The nanobody covered a surface of a PAS fold-containing protein from Halomonas where strands met neighbouring helices and loops, placing aromatic and aliphatic side chains beside several acidic ones.

The target sequence was: MTTNPSELTACGSWWEHAPTGQLLVDAQGVVYACNAQLAEWIGRPSSALIGQLASGLFDPASRVVYLGLFAFRMATMGRVDEVHLVLRSVHHDDIPVLSCAARLTVDDERLTQISLLPIYRNNRLESELMYARQAAGKADDERSQALEALEQTKQQLRNIKDVHD

The starting nanobody was: QVQLVESGGGLVRPGGSLRLSCAASGSISNIAFMGWYRQAPGKQRELVARIFSAGTINYADSVKGRFTISRDNAKNAVYLQMNSLKPEDTAVYYCNALNVYKQPSFYWGQGTQVTVSS

In silico complex, binder last:
Amino acid sequence: MTTNPSELTACGSWWEHAPTGQLLVDAQGVVYACNAQLAEWIGRPSSALIGQLASGLFDPASRVVYLGLFAFRMATMGRVDEVHLVLRSVHHDDIPVLSCAARLTVDDERLTQISLLPIYRNNRLESELMYARQAAGKADDERSQALEALEQTKQQLRNIKDVHD
Amino acid sequence: QVQLVESGGGLVRPGGSLRLSCAASGSISNIAFMGWYRQAPGKQRELVARIFSAGTINYADSVKGRFTISRDNAKNAVYLQMNSLKPEDTAVYYCNALNVYKQPSFYWGQGTQVTVSS
């Protein structure tokens, strides 16, 4: 790995093919760079994203969060640790992501590097929990019905004993 | 690597015009933007104008309507037409480029002096 002393970003192949979405923006939120993974998720080539406002990558609700909360934390703390955003995709359903960011200074320009991680797993876990709760409810119903049937059988047996005695 | 060669600076009277040129060579297939910054004595370097590969253009508020950036893709060159020059435009003007091949890297020219004076 060879690093130019004037470069503070990740190594090229490592960054370009990282499994997370990677985005570099300037102080006005203009996209300077976008890695292959993020371009793939959005369904547009990185060349089409460069020069555009990063807020336009997100759904309308997330644009408000990005321009408000995200921007505020970057201005006051120089980093963002956990902000939920939703990416728009040309070819697929929108993609909920967890975002984090840090200040990066290159040749006296203050940039923001943003990392994006899809959170499809959380949605799947919530679905699995809902299914498990429904199955547990059905098992309780079946148990209750079995107990009622057992009580009826016990009563029938008591009735039979009483008649022969 | 990217090499930037600038030209076109000089001395001009207020209200005059100059045209700056910057040609890029080397590993130029992944240049995200080219543009111009300037630095006056005792001041921080500031963006003047830039043009992105997709065609988006940004200007500093102080130069809007007076300066025009343009690009010649065949020559891999950008130009800054500076009209209605004011003494406040006096600075060293630097061509710059952002290359995004493998990793984002800024490249700078040597600078060319622009002086607006009577």
């Amino acid at each position: 790995m060879t690093t130019n002393p004037s470069e503070l970003t990740a190594c090229g192949s490592w960054w370009e093919h990282a499994p997370t979405g990677q985005l570099l923006v300037d102080a006005q939120g203009v996209v300077y760079a976008c890695n292959a993974q993020l371009a793939e998720w959005i369904g547009r080539p990185s060349s089409a994203l460069i020069g555009q406002l990063a807020s336009g990558l997100f759904d309308p609700a997330s644009r408000v969060v990005y321009l408000g909360l995200f921007a505020f934390r970057m201005a006051t703390m120089g980093r963002v640790d956990e902000v939920h955003l939703v990416l728009r995709s040309v070819h697929h359903d929108d993609i909920p992501v967890l975002s984090c960011a840090a200040r990066l200074t290159v040749d006296d320009e203050r940039l923001t590097q943003i990392s994006l991680l899809p959170i499809y797993r959380n949605n799947r876990l919530e679905s699995e929990l809902m299914y498990a709760r429904q199955a547990a409810g059905k098992a309780d119903d079946e148990r209750s019905q079995a107990l009622e049937a057992l009580e009826q059988t016990k009563q029938q047996l008591r009735n039979i004993k009483d008649v022969h005695d | 690597q990217v090499q930037l060669v600038e030209s076109g600076g000089g001395l001009v009277r207020p209200g005059g015009s100059l045209r700056l040129s910057c040609a890029a060579s080397g590993s130029i297939s992944n240049i995200a933007f080219m543009g111009w910054y300037r630095q006056a004595p005792g001041k921080q370097r500031e963006l003047v104008a830039r043009i992105f590969s997709a065609g988006t253009i940004n200007y500093a508020d102080s130069v809007k309507g007076r300066f025009t950036i343009s690009r010649d893709n065949a020559k891999n060159a950008v130009y800054l037409q500076m009209n209605s020059l004011k003494p406040e435009d006096t600075a060293v003007y630097y061509c710059n480029a952002l290359n995004v091949y493998k990793q984002p890297s800024f490249y700078w020219g040597q600078g060319t002096q622009v002086t607006v004076s009577s």

Residues were numbered sequentially along each chain, without an antibody numbering scheme. All structures and outcomes were computed, and none was confirmed by experiment.

In the starting model, binder residues F33, R50, F52, L98 and F106 gathered around target Y32, while framework residues Y37, R45 and W108 made hydrogen bonds to target D107 or E109. This nanobody was the first working design, the standard against which a variant was judged.

The first variant combined F to L at position 33, K to E at position 102 and Q to G at position 103, and its predicted binding showed a loss relative to the working design. In the binder, F33 of CDR1 had rested on target Y32, while K102 and Q103 of CDR3 lay by target G12. The variant could not be placed reliably on the target, and no single replacement could be blamed.

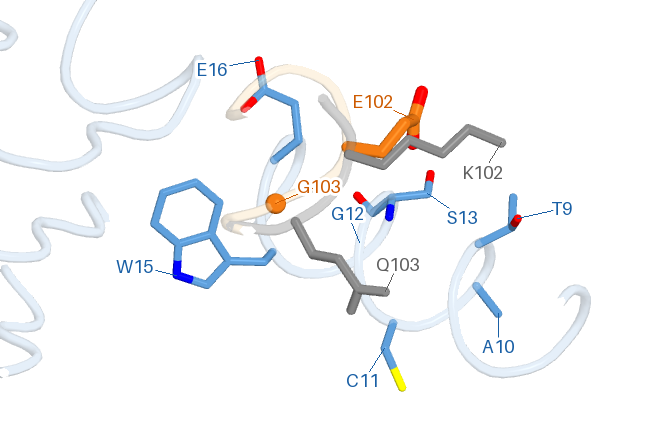
K to E at position 102 and Q to G at position 103 are shown near target G12 and W15, with old side chains gray, new ones orange and target residues blue. The close-ups each come from a single predicted structure, whose polar contacts are dashed; the description keeps to bonds found in a majority of the models.

For predicted binding, the combination of A to S at position 32, V to T at position 100, K to E at position 102 and S to R at position 105 was harmful. Binder A32 and V100 had made small nonpolar contacts with target I50 and A33, respectively, whereas S105 had no regular partner. No dependable complex emerged to show what the new side chains did.

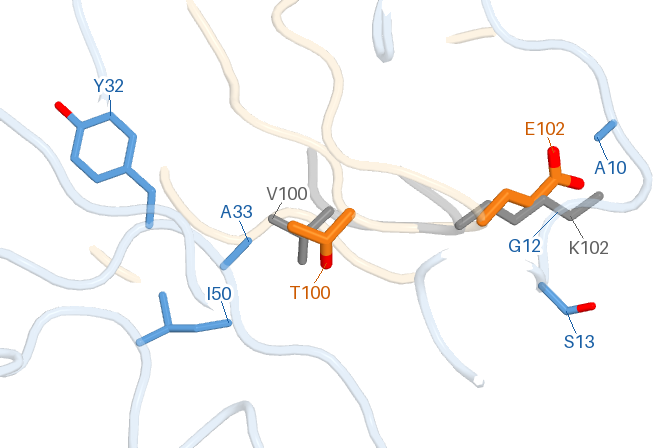
K to E at position 102 and V to T at position 100 are shown with target G12, Y32 and A33.

With K to E at position 102 applied alone, predicted binding was reduced. The lysine had leaned on target G12, in a helix, and the glutamate left the binder's placement uncertain. This charge reversal was thus enough to harm the starting design and may have contributed to both earlier losses, although the contact with glycine did not explain why.

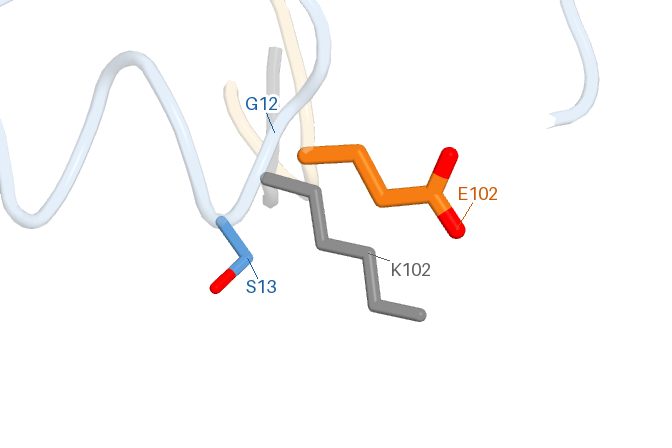
K to E at position 102 is laid onto the working design's pose beside target G12 and S13.

In a word, the prediction for F to W at position 52, L to F at position 98, S to G at position 105 and Y to F at position 107 was worse. Binder F52, in CDR2, had fitted against target V30, Y32, I50 and G51, and L98 also met Y32; the other two residues lacked stable contacts. Larger side chains may have crowded this patch, but the new geometry was too uncertain to tell.

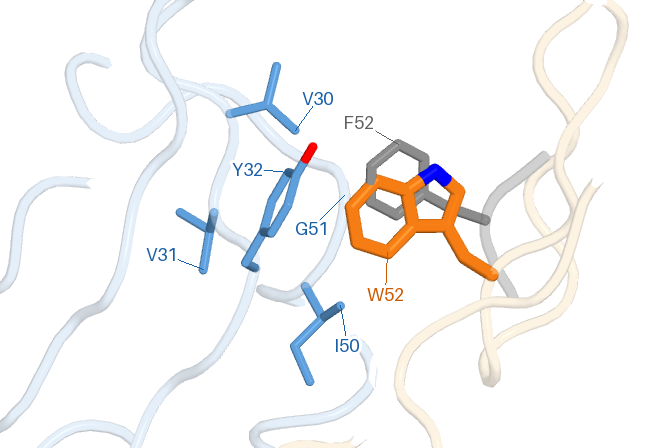
F to W at position 52 is shown with target V30, Y32, I50 and G51.

In short, F to Y at position 33, P to L at position 104 and F to H at position 106 were expected to weaken binding. Binder P104 had touched target L24, and F106 had lain among target Y32, V106 and L111. More polar rings at positions 33 and 106 perhaps suited these strands less well, though the variant had no well-defined placement.

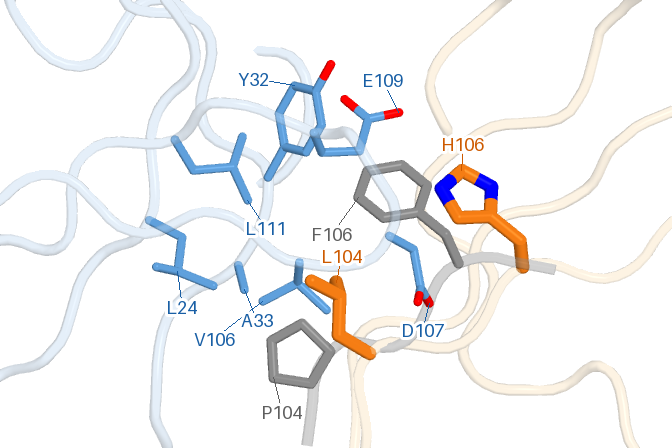
F to H at position 106 and P to L at position 104 are shown with target L24, Y32, V106 and L111.

When binding was modelled for R to K at position 50, P to A at position 104, S to R at position 105 and Y to L at position 107, the result was a loss. Binder R50 had formed a salt bridge with target D26 while both pressing against and hydrogen bonding to target Y32. Lysine retained the charge but lacked the flat guanidinium group, one possible cause in a variant whose contacts remained unresolved.

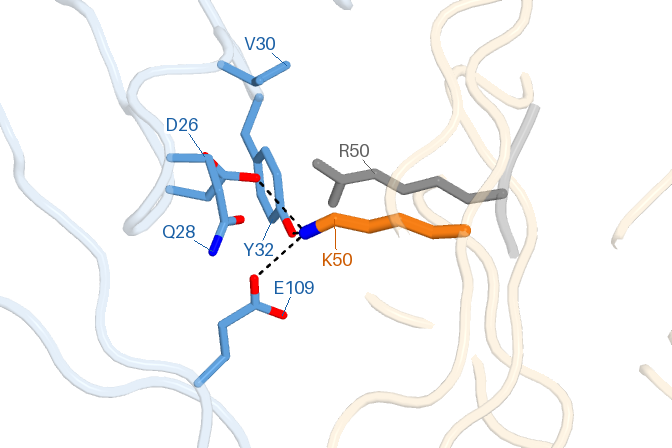
R to K at position 50 is shown with target D26, Y32 and E109.

For computed binding, F to K at position 106 alone was detrimental. The phenyl ring had bridged target Y32, V106 and L111, and no trustworthy arrangement was found with lysine. Together with the earlier histidine variant, this suggested a preference for a nonpolar side chain, since burying a charge there would be costly.

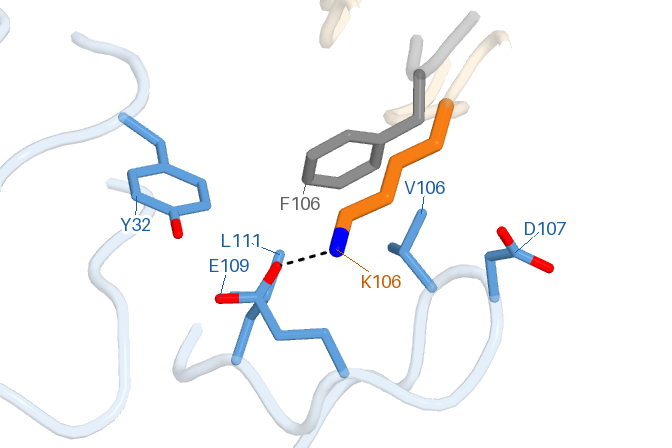
F to K at position 106 is shown with target Y32, V106 and L111.

With A to F at position 54, K to Y at position 102, Q to L at position 103 and Y to K at position 107 applied, binding was predicted to fall. Binder A54 had only grazed target S47 and I50, and Q103 had skimmed target T9 to G12. The new residues could not be located with confidence, so the cause stayed open.

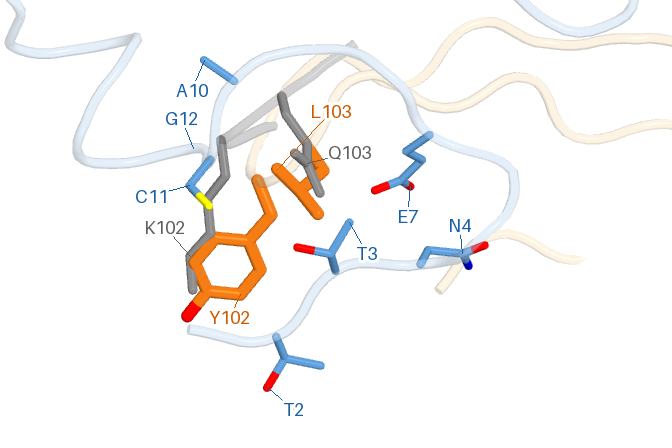
Q to L at position 103 and K to Y at position 102 are laid onto the working design's pose near target A10, C11 and G12.

The computed verdict on F to L at position 33, F to T at position 52, L to Y at position 98 and K to D at position 102 was, in a word, worse. Much of the binder's cluster around target Y32 changed at once, and the model settled on no clear orientation. Losing the rings at positions 33 and 52 was a plausible but unisolated cause. The starting nanobody remained the working design.

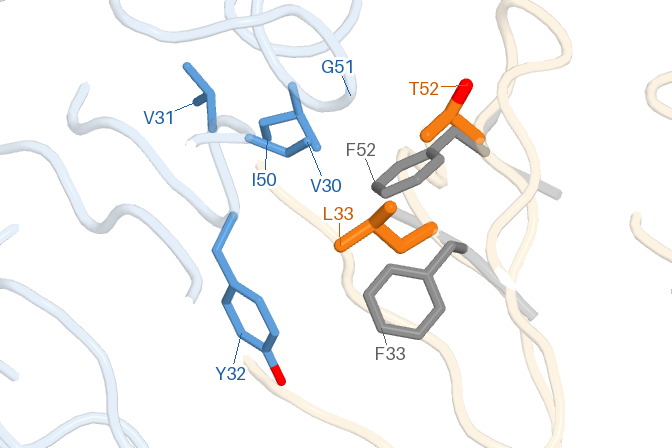
F to T at position 52 and F to L at position 33 are shown with target V30, Y32 and I50.

Put briefly, A to S at position 32, A to G at position 54 and Y to A at position 101 gave better predicted binding. Where binder A32 had rested on target I50, S32 made a hydrogen bond to the backbone of target Y32. Binder G54 formed a backbone-to-backbone hydrogen bond with target S47, perhaps because glycine allowed a closer approach, and A101 brushed target G12 where the tyrosine had lacked a steady partner.

The binder also shifted, bringing its T56 to target G51 and Q52 and its P104 to target L104. It gave up the framework hydrogen bonds from Y37 and R45, along with the packing of R50 on target Y32. The gain belonged to the set, and all three replacements entered the working design.

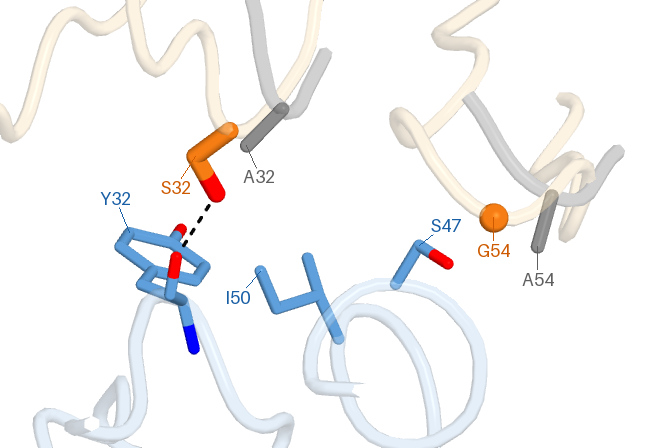
A to S at position 32 and A to G at position 54 are shown with target Y32, S47 and I50.

Binding was next modelled for S to V at position 53, and the result was a gain over the working design. The CDR2 serine had scarcely reached target S47 and I50, whereas valine sat against both. Its branched, nonpolar side chain probably complemented the isoleucine better than a small hydroxyl had. This replacement was carried forward.

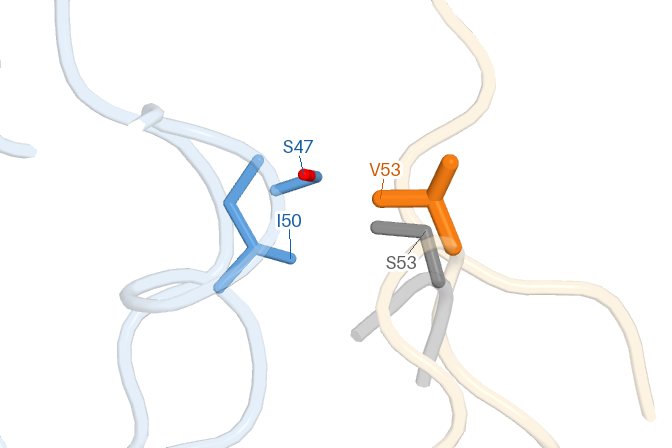
S to V at position 53 is shown with target S47 and I50.

For predicted binding, the set of I to T at position 28, F to Y at position 52, V to T at position 100 and K to E at position 102 was beneficial. Binder Y52 kept the contacts with target V30, I50 and G51 but left Y32, and T100 met target W15 instead of A33. E102 lay against target G12, which the lysine by then only grazed, while position 28 still had no stable contact.

As the pose shifted, binder S32, R50 and P104 gained packing on target I50, Y32 and W15, respectively. R50 lost its salt bridge with target D26, T56 its packing on G51, and P104 its contact with L24. All four replacements were kept. The glutamate that had harmed the starting design was therefore either tolerated in this setting or outweighed by its companions.

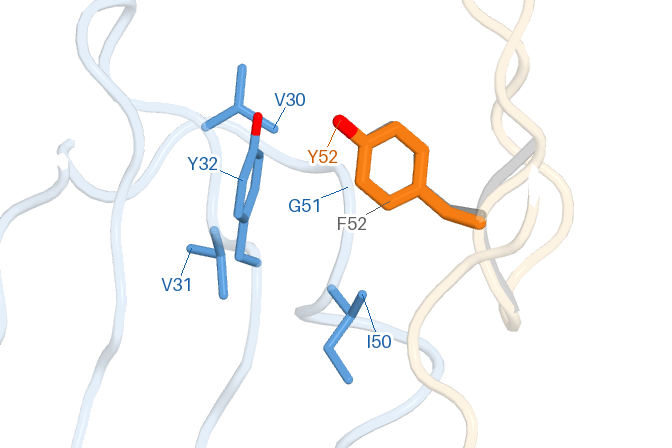
F to Y at position 52 is shown with target V30, Y32, I50 and G51.

With S to A at position 32, Y to L at position 52 and L to M at position 98 applied, expected binding was greatly reduced, and the variant was discarded. Binder S32 had bonded to the backbone of target Y32, Y52 had covered target V30, I50 and G51, and L98 had lain against target Y32. Removing the hydroxyl or the ring may have mattered, but no reliable complex was obtained and the effects could not be separated.

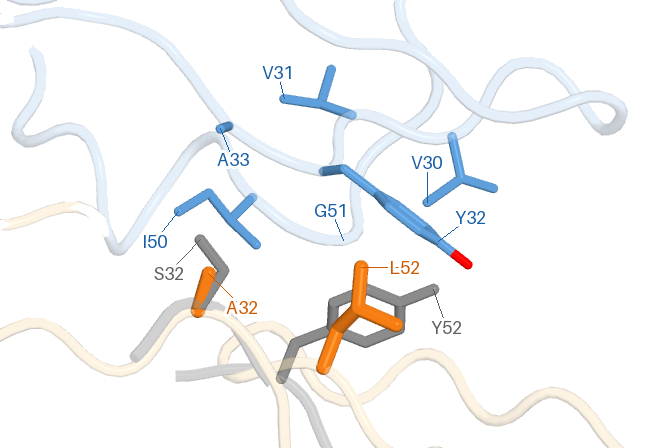
Y to L at position 52 and S to A at position 32 are shown with target V30, Y32 and I50.

One word summed up the prediction for N to G at position 30, M to Y at position 34, V to L at position 53 and Q to G at position 103: worse. Binder L53 kept target S47 but lost I50, suggesting that valine's shape had fitted better. The glycines gave up glancing contacts with the target helix bearing G12, W15 and E16, and Y34, like the methionine, found no steady partner. Binder T100 moved from target W15 to A33, P104 regained target L24, and W108 lost its packing on target D107. None of these replacements was retained.

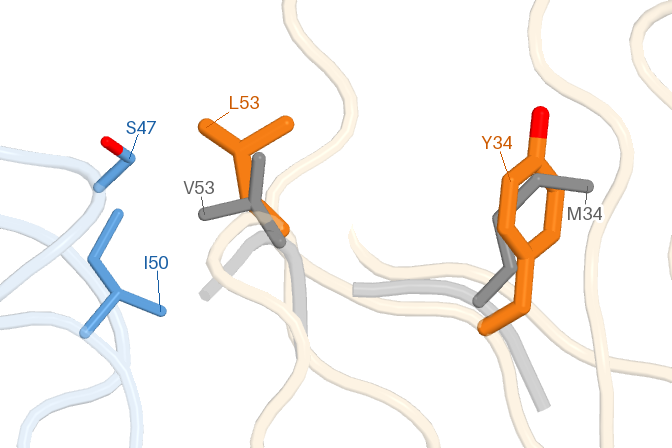
V to L at position 53 and M to Y at position 34 are shown with target S47 and I50.

In brief, S to D at position 32, F to W at position 33 and P to R at position 104 gave far worse predicted binding. Binder D32 lay against target S47 and I50, and W33 took over the hydrogen bond to the backbone of target Y32. R104 kept the contact with target W15, reached C11 and the C34 backbone, and formed a salt bridge with E16.

In the shifted pose, binder R50, Y52 and T56 also found new polar partners, but R50 lost its hydrogen bond to target Y32, and V53 no longer packed against S47 or I50. Those losses, or a charge placed beside I50, may have outweighed the new bonds. The working design was unchanged.

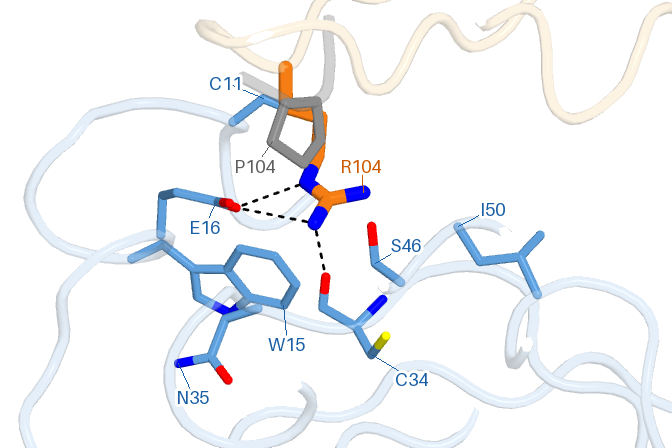
P to R at position 104 is shown with target C11, W15, E16 and C34, with the earlier binder laid onto the new pose.

The best design overall was the twelfth variant, which differed from the start by T28, S32, Y52, V53, G54, T100, A101 and E102. It was predicted to bind far better than the starting nanobody, and its interface was modelled with confidence.

Its sequence was: QVQLVESGGGLVRPGGSLRLSCAASGSTSNISFMGWYRQAPGKQRELVARIYVGGTINYADSVKGRFTISRDNAKNAVYLQMNSLKPEDTAVYYCNALNTAEQPSFYWGQGTQVTVSS

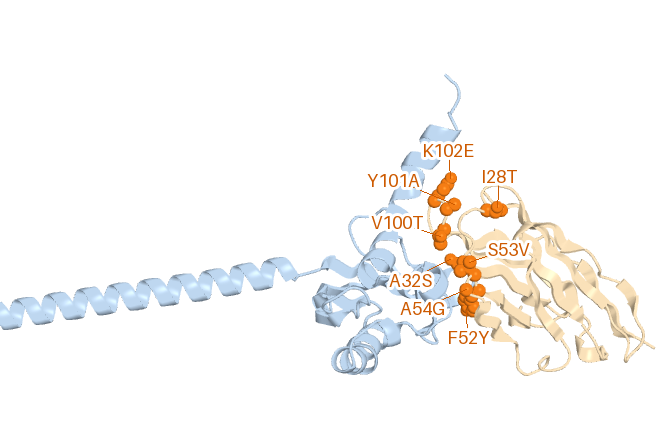
The whole final complex is shown with the target pale blue, the binder pale orange and the side chains that differ from the start as orange spheres.

Overall, the predictions favoured a binder that surrounded target Y32 with nonpolar F33, L98 and F106, and supplied hydrogen bonds to it from a small serine at position 32 and an arginine at position 50. Around target I50, they favoured a phenylalanine or tyrosine ring at position 52 and a compact valine at position 53, the only replacement shown to help on its own. At the margins, binder T100 and P104 covered target W15, while T56 and W108 bonded to target Q52 and D107. The predictions argued against lysine at position 106 and, less directly because replacements came in groups, against removing the ring at position 52, lengthening V53, or adding charged contacts at the expense of existing packing. Glutamate at position 102 was disfavoured alone in the starting design and was accepted only alongside other replacements.